Swapping side chains on a minibinder for an ATP synthase subunit

The target is subunit F of an A-type ATP synthase from an unclassified Candidatus Micrarchaeota: MSKIAVIGDGETTLGFGLAGVRLCVSCDETNANEKVRELLANDEVGLVIMSQDALKWLSHKVRKQVDASVKPVVITIPGRTARESAGSAQLGRMIKRAIGVDLTKG

The starting binder, a helical protein of 93 residues: EKERRKLKKILKILVQIAYEKIEDSELSAFVIIQFYKVLESGEKLNDKTKEEMKKQMRDFLKQQGFSDEFIEEAFGKFDELFEEMKKIIKALN

Predicted complex (target, then binder):
């Protein structure tokens, strides 16, 4: 069984860590190209989950490599909106965990 | 690698549908990972693998502190996604 990696901003990688992803890579505009290349070169990795934000930071050349890769397969997940910032979303989930209800239900 | 290309197509479709049906980002990610594990191993999507995925979902959601009501609602959305993916994968063969 190959490894699964996630790459994106810190909030994205935190969520995937809770889902059991063992290789969580945080990146930013300055290092995304290098971090993605390292994942593409890692023979143990079969799936890379990439945030839309991380995709935006990639050069044309690295994006082409991502698009062409079949091992790892790279999939892009939607980024979060400003209204769904990690702070706001995490607070709602923490409250649901603590009391077992969704406070947004009518 | 023809099998990896097919897996890539399936996973791209899965991502689109999962985020549409399952609004919670963390649950969507967990579901995508479960599908990947089954499909990479060469297993078929059938009643056995569906129930194995649901067992993993229940354990995950309980560990995170989600209510039984949330878990049952999540199963409803997952059941729809699973059957749709079965049809899509069959159509790609």
């Amino acid at each position: 069984m190959s490894k699964i990696a996630v790459i994106g901003d810190g909030e994205t990688t935190l969520g995937f860590g809770l889902a059991g992803v063992r290789l969580c890579v945080s990146c930013d505009e300055t290092n995304a190209n290098e971090k993605v290349r390292e994942l593409l070169a890692n023979d143990e990795v079969g799936l890379v989950i990439m945030s839309q934000d991380a995709l935006k930071w990639l050069s044309h050349k690295v994006r082409k490599q991502v698009d062409a890769s079949v091992k790892p397969v790279v999939i892009t997940i939607p980024g979060r909106t400003a209204r769904e910032s990690a702070g706001s979303a995490q607070l709602g989930r923490m409250i649901k965990r603590a009391i077992g209800v969704d406070l947004t239900k009518g | 690698e023809k099998e990896r290309r097919k897996l890539k197509k399936i996973l791209k479709i899965l991502v689109q549908i999962a985020y549409e049906k399952i609004e919670d980002s963390e649950l969507s990610a967990f579901v995508i990972i479960q599908f990947y594990k089954v499909l990479e191993s060469g297993e078929k999507l059938n009643d056995k693998t569906k129930e194995e995925m649901k067992k993993q979902m229940r354990d995950f959601l309980k560990q995170q502190g989600f209510s039984d009501e949330f878990i049952e609602e999540a199963f409803g959305k997952f059941d729809e996604l699973f059957e749709e993916m079965k049809k899509i994968i069959k159509a790609l063969n």

The site is a largely hydrophobic surface built from the target's strands, including Ile4, Leu47, Ile49, Val73, Ile75 and Ile77, beside a helix carrying Phe16 and Ala19. The binder lays its first two helices across it, with polar contacts around the rim. All structures and binding outcomes here are computational predictions, not measured results. Each mutant is compared with the baseline, the best design so far.

Q: Binder Leu11 rests against target Val73, and binder Glu40 hydrogen-bonds to target Ser2. What happens with leucine 11 to isoleucine and glutamate 40 to aspartate?

A: The calculation sees little difference, and the baseline stays. The binder moves, but both new residues keep the old contacts, as their similar chemistry might suggest.

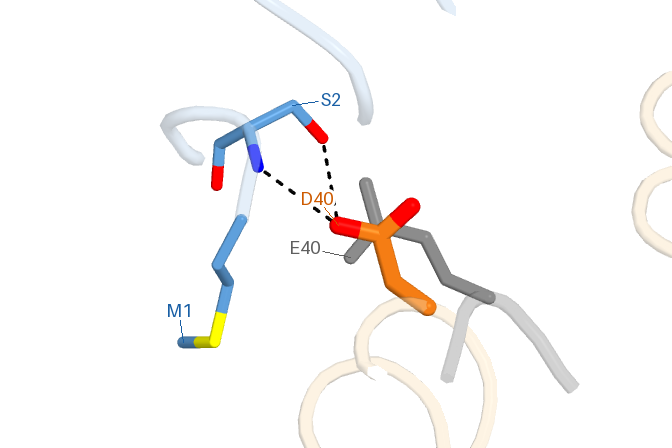
Glutamate 40 to aspartate near target Met1 and Ser2, with the old side chain gray, the new one orange and the target's residues blue. These views use one predicted model apiece and draw its polar contacts as dashes; the discussion ignores those that don't recur across predictions.

Q: Binder Glu26 forms a salt bridge with target Arg93. Binder Tyr36 lies against target Ile4, Gly46 and Leu47, hydrogen-bonding to Ser2 and the Gly46 backbone. How about glutamate 26 to arginine with tyrosine 36 to histidine?

A: The mutant scores level with the baseline and is set aside. Arg26 trades the salt bridge for contact with target Leu18. His36 loses the hydrogen bonds but still covers target Ile4 and Leu47, so a flat ring may be enough there.

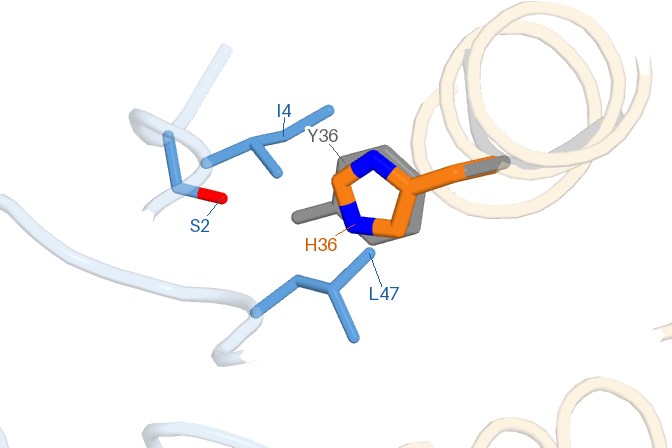
Tyrosine 36 to histidine beside target Ser2, Ile4 and Leu47, with the old binder superimposed on the new pose.

Q: What if glutamate 26 to arginine, at the bridge to target Arg93, comes with glutamate 69 to lysine, away from the interface in the fourth helix?

A: The modelled interface is essentially no better or worse, so the baseline stands. Neither new residue holds on to the target. The salt bridge looks dispensable, though new contacts with target Leu91, Ile95 and Ile99 may compensate.

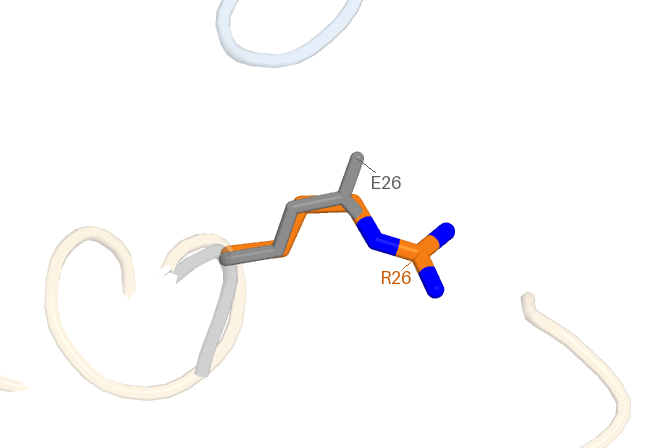
Glutamate 26 to arginine, with the old binder overlaid on the new pose and no target residue near enough to draw.

Q: Binder Phe30 touches target Ala19, while Tyr36 covers target Ile4, Gly46 and Leu47. What comes of phenylalanine 30 to tyrosine and tyrosine 36 to leucine?

A: The pair is strongly disfavored by the calculation. Tyr30 keeps its partner, and Leu36 still reaches target Ile4 and Leu47 but makes no hydrogen bonds. Histidine lost those too without an overall penalty, so the missing ring is a likelier cause, although Tyr30 may contribute.

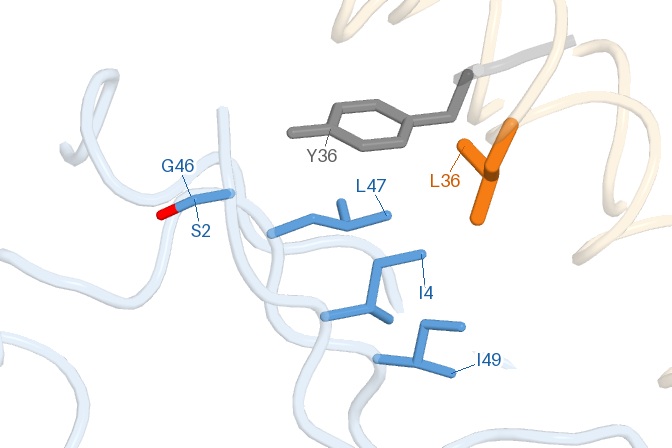
Tyrosine 36 to leucine among target Ser2, Ile4, Gly46, Leu47 and Ile49.

Q: Binder Arg5 only grazes target Val70, and Glu26 pairs with target Arg93. Do arginine 5 to glycine and glutamate 26 to glutamine make a difference?

A: The computed result is a near tie, and neither is kept. Gly5 remains marginal, and Gln26 just brushes target Gly15 and Phe16. Again the salt bridge goes at no evident cost.

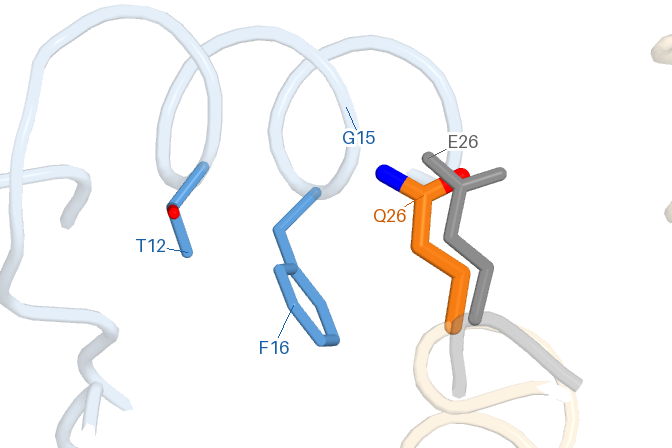
Glutamate 26 to glutamine near target Thr12, Gly15 and Phe16, with the old binder overlaid on the new pose.

Q: Binder Arg5 and Phe70 make glancing contact with target Val70 and Lys96, respectively. What about arginine 5 to asparagine and phenylalanine 70 to asparagine?

A: The calculation is indifferent, leaving the baseline in place. Asn5 still skims target Val70, while Asn70 loses touch. Both positions probably lie too far out to matter much.

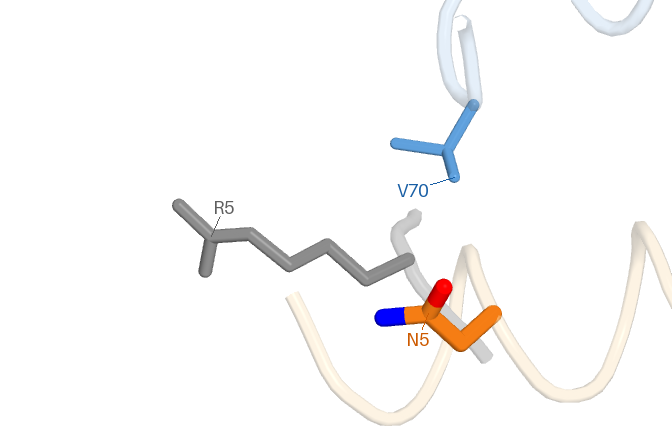
Arginine 5 to asparagine next to target Val70.

Q: Binder Gln16, in the first helix, has no lasting target contact, and Glu26 has its bridge to target Arg93. How do glutamine 16 to proline and glutamate 26 to histidine fare?

A: The modelled interface improves, and this becomes the baseline. The binder resettles with His26 against target Phe16, a plausible partner for a ring. Pro16 makes no firm contact, but proline can bend a helix and might act through shape. Either swap could be responsible.

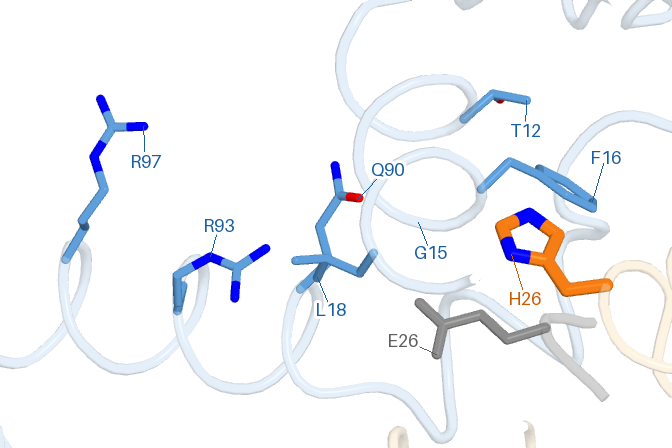
Glutamate 26 to histidine with target Gly15, Phe16, Leu18 and Arg93 among its surroundings.

Q: Binder Lys8 hydrogen-bonds to the backbone of target Asp67 and Ser69 and lies along Val70 and Val73. Binder Ile33 sits on target Ile4 and Ile49. What follows from lysine 8 to isoleucine and isoleucine 33 to valine?

A: This mutant scores far below the baseline. Ile8 keeps the valine contacts but has no amine to offer the backbone carbonyls. The shorter Val33 touches target Ile4 and Phe16 but no longer Ile49, and binder Tyr36 loses its bond to target Gly46. Both swaps plausibly hurt.

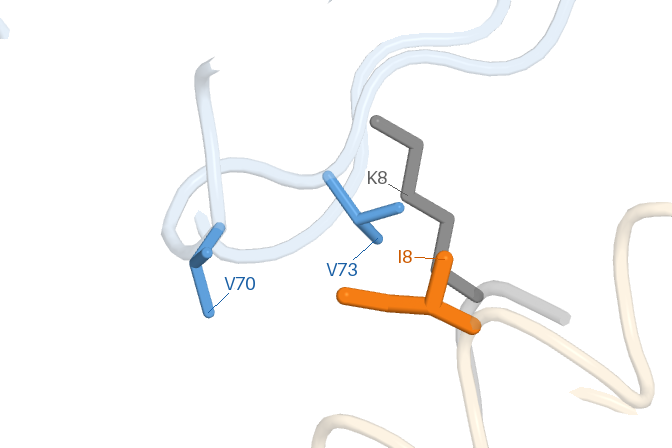
Lysine 8 to isoleucine by target Val70 and Val73, with the old binder superimposed on the new pose.

Q: Binder Glu23 sits in a loop, free of the target, while Tyr36 covers target Ile4, Gly46 and Leu47. What of glutamate 23 to glutamine and tyrosine 36 to serine?

A: The combination is computed to be unfavorable. Gln23 comes lightly against target Ala86 and Gly87, and Ser36 hardly reaches Leu47. Serine has a hydroxyl like tyrosine, but is probably too small to cover this hydrophobic patch.

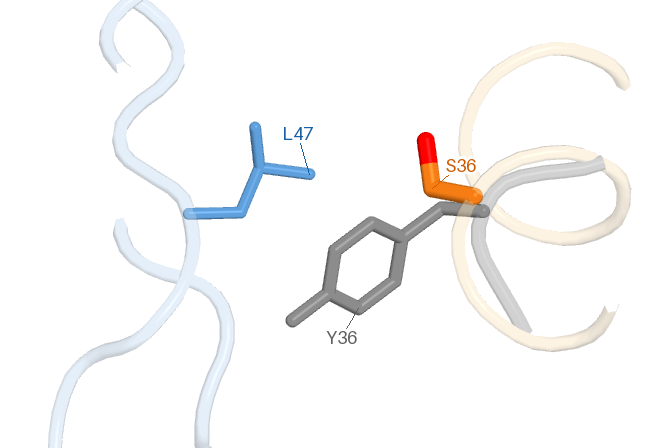
Tyrosine 36 to serine near target Leu47, with the old binder overlaid on the new pose.

Q: Early in the second helix, binder Ser25 brushes target Pro78 and Ala29 meets target Phe16. How does the design take serine 25 to aspartate and alanine 29 to threonine?

A: It scores about even with the baseline, which is retained. Asp25 only grazes target Arg80. Thr29 adds target Ile49 to its contacts, suggesting room for a larger side chain, though with no net gain here.

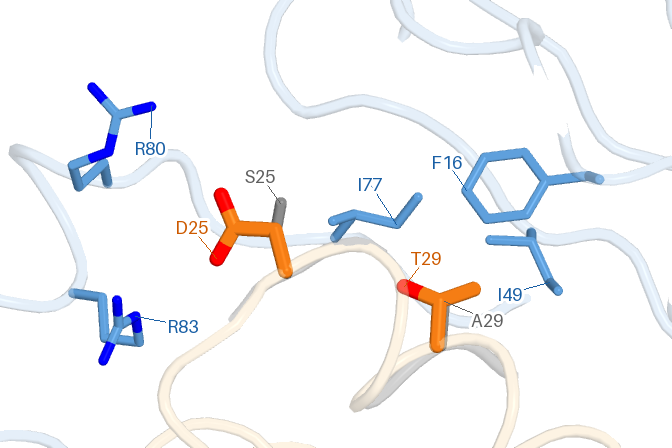
Serine 25 to aspartate and alanine 29 to threonine near target Phe16, Ile49 and Arg80, with the old binder overlaid on the new pose.

Q: Binder Arg4 hydrogen-bonds to the backbone of target Gly46 and Val70 and leans on Val70 and Lys71. What if arginine 4 to isoleucine joins tyrosine 36 to leucine, over target Ile4 and Leu47?

A: The modelled interface deteriorates sharply. The binder's new Ile4 touches only target Val73, and Leu36 only Leu47. As the binder slides, its Lys8 also loses its backbone hydrogen bonds. Losing these polar anchors probably matters, but Leu36 has appeared in a large drop before, so the blame cannot be divided.

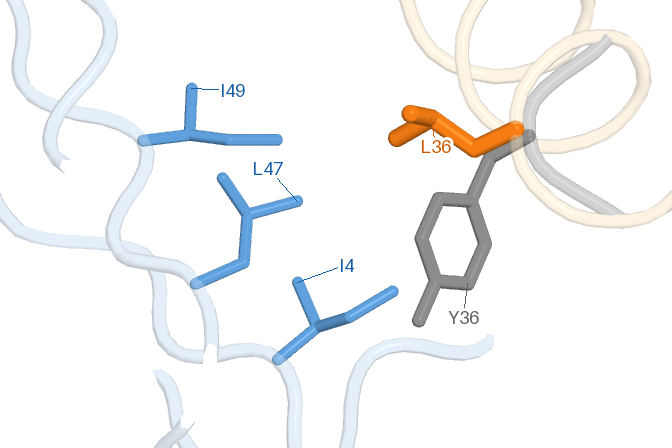
Tyrosine 36 to leucine beside target Ile4, Leu47 and Ile49, with the old binder superimposed on the new pose.

Q: Binder Ser28 has no regular partner, and Ala29 touches target Phe16. What is the effect of serine 28 to isoleucine and alanine 29 to leucine?

A: The calculation favors the pair, and both enter the baseline. Leu29 spans target Phe16 and Ile77, probably filling hydrophobic space that alanine and threonine leave open, while Ile28 skims Ser88. The binder also repositions: its Tyr19 engages target Ser88, and its Glu20 forms a salt bridge with target Lys96. The gain may be shared among these changes.

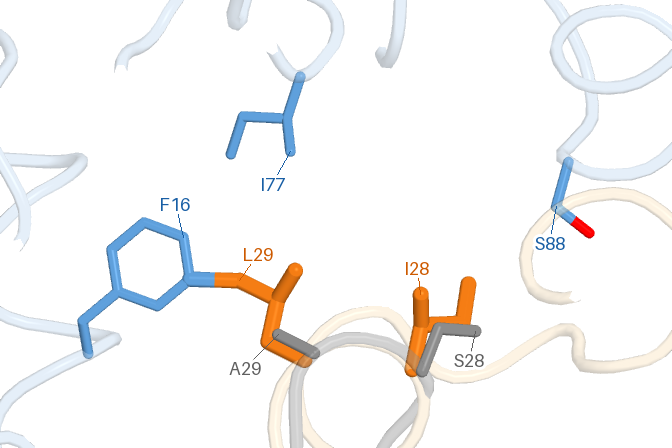
Serine 28 to isoleucine and alanine 29 to leucine near target Phe16, Ile77 and Ser88, with the old binder overlaid on the new pose.

Q: Binder Pro16 now nestles against target Gly92, Ile95 and Lys96, and Glu20 pairs with that lysine. Where do proline 16 to methionine and glutamate 20 to isoleucine lead?

A: The mutant scores below the baseline. Both new side chains reach target Leu91, and Met16 keeps Ile95, but the salt bridge is gone and binder Tyr19 lets go of target Ser88. Extra hydrophobic bulk apparently cannot replace the compact fit and charge pair.

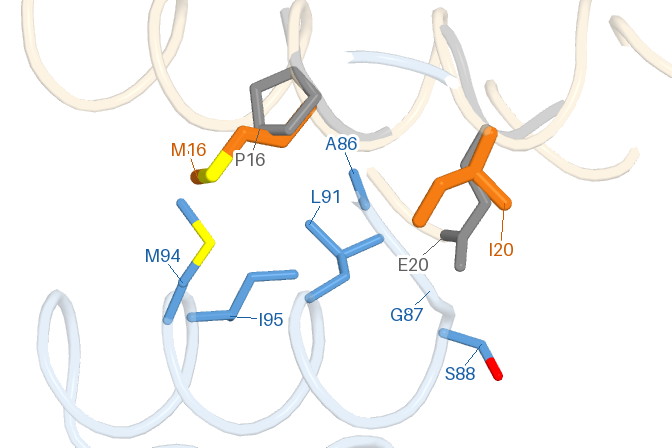
Proline 16 to methionine and glutamate 20 to isoleucine near target Ser88, Leu91 and Ile95, with the old binder overlaid on the new pose.

Q: Binder Tyr19 contacts target Ile77, Pro78, Ser88 and Leu91, with backbone hydrogen bonds to Ser88 and Ala89. Binder Glu84 grazes target Leu103. What about tyrosine 19 to glutamine and glutamate 84 to methionine?

A: These swaps are disfavored by the calculation. Gln19 retains only target Pro78, and the bridge to target Lys96 disappears. Since Met84 stays peripheral, the likelier cause is losing a ring broad enough to join the target's strand and helix.

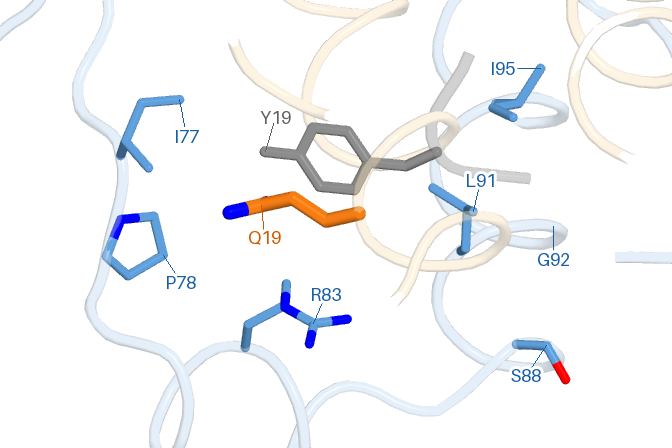
Tyrosine 19 to glutamine among target Ile77, Pro78, Ser88 and Leu91.

Q: Binder Val15 rests on target Ile75, and Glu23 now lightly touches target Ser88. How do valine 15 to serine and glutamate 23 to glycine turn out?

A: The modelled interface deteriorates. Ser15 only skims target Ile75 and Thr76, Gly23 touches nothing reliably, and binder Tyr19 and Glu20 lose target Ser88 and Lys96. A small polar residue probably suits this hydrophobic strand poorly, though glycine may also loosen the loop.

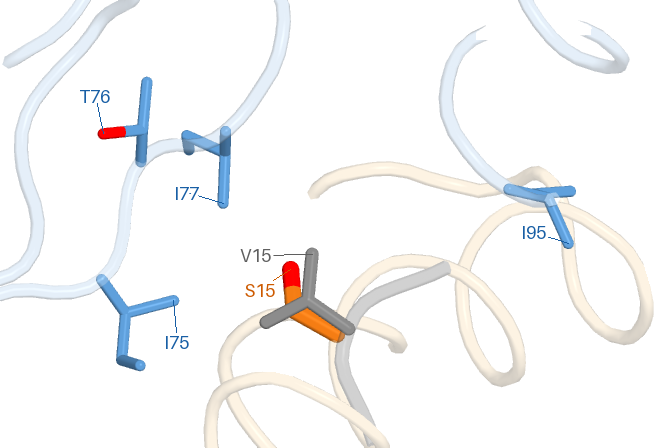
Valine 15 to serine near target Ile75, Thr76, Ile77 and Ile95.

Q: Binder Lys12 brushes target Val74 and Ile99, a turn away from Val15 on target Ile75. What happens with lysine 12 to leucine and valine 15 to alanine?

A: The result is computed to be unfavorable. Leu12 reaches target Ile75, but Ala15 nearly loses it, and binder Leu29 leaves target Ile77. Together with the serine mutant, this suggests that position 15 needs valine's bulk.

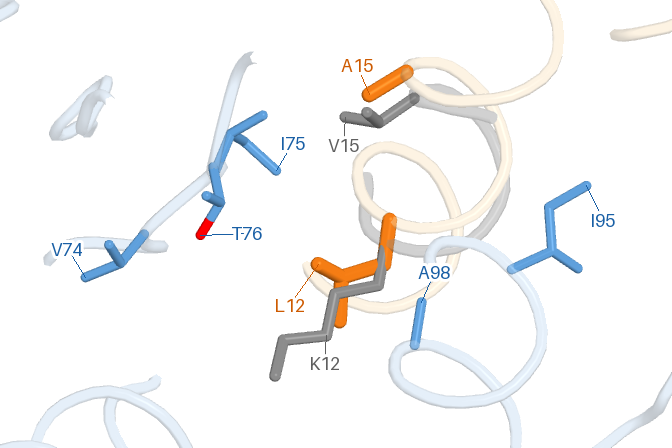
Lysine 12 to leucine and valine 15 to alanine near target Val74, Ile75 and Ile95.

The best design overall carries glutamine 16 to proline, glutamate 26 to histidine, serine 28 to isoleucine and alanine 29 to leucine. It scores above the start, and its interface is predicted with confidence.

Its sequence: EKERRKLKKILKILVPIAYEKIEDSHLILFVIIQFYKVLESGEKLNDKTKEEMKKQMRDFLKQQGFSDEFIEEAFGKFDELFEEMKKIIKALN

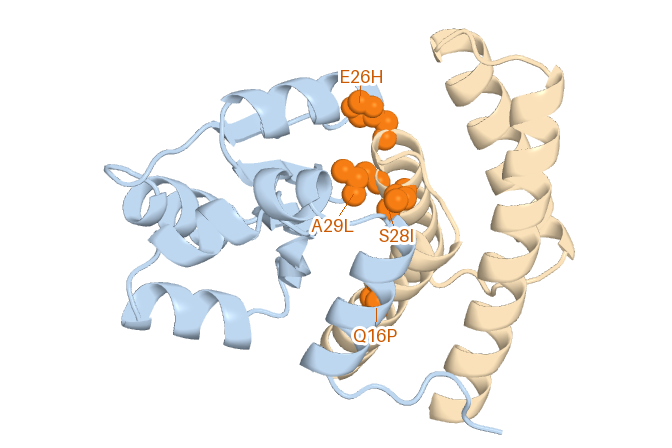
The final complex, with the target pale blue, the binder pale orange and the side chains that differ from the start as orange spheres.

So what does this target want? The swaps all come in pairs, so single-position lessons are inferences. The predictions favor a well-filled hydrophobic center: binder Val15 on target Ile75, Leu29 across target Phe16 and Ile77, and Ile33 on target Ile4 and Ile49. They favor rings on either side, with binder Tyr19 between target Ile77 and Leu91, and Tyr36, or possibly histidine, over target Ile4 and Leu47.

At the rim, they favor long basic side chains at binder positions 4 and 8 to bond with the target's backbone, plus compact Pro16 and acidic Glu20 facing target Lys96. Binder positions 5, 26, 69 and 70 appear tolerant, and the salt bridge to target Arg93 seems optional. What the predictions argue against is shrinking positions 15 or 33, removing the rings at 19 or 36, and trading the polar anchors at 4, 8 or 20 for hydrophobic side chains.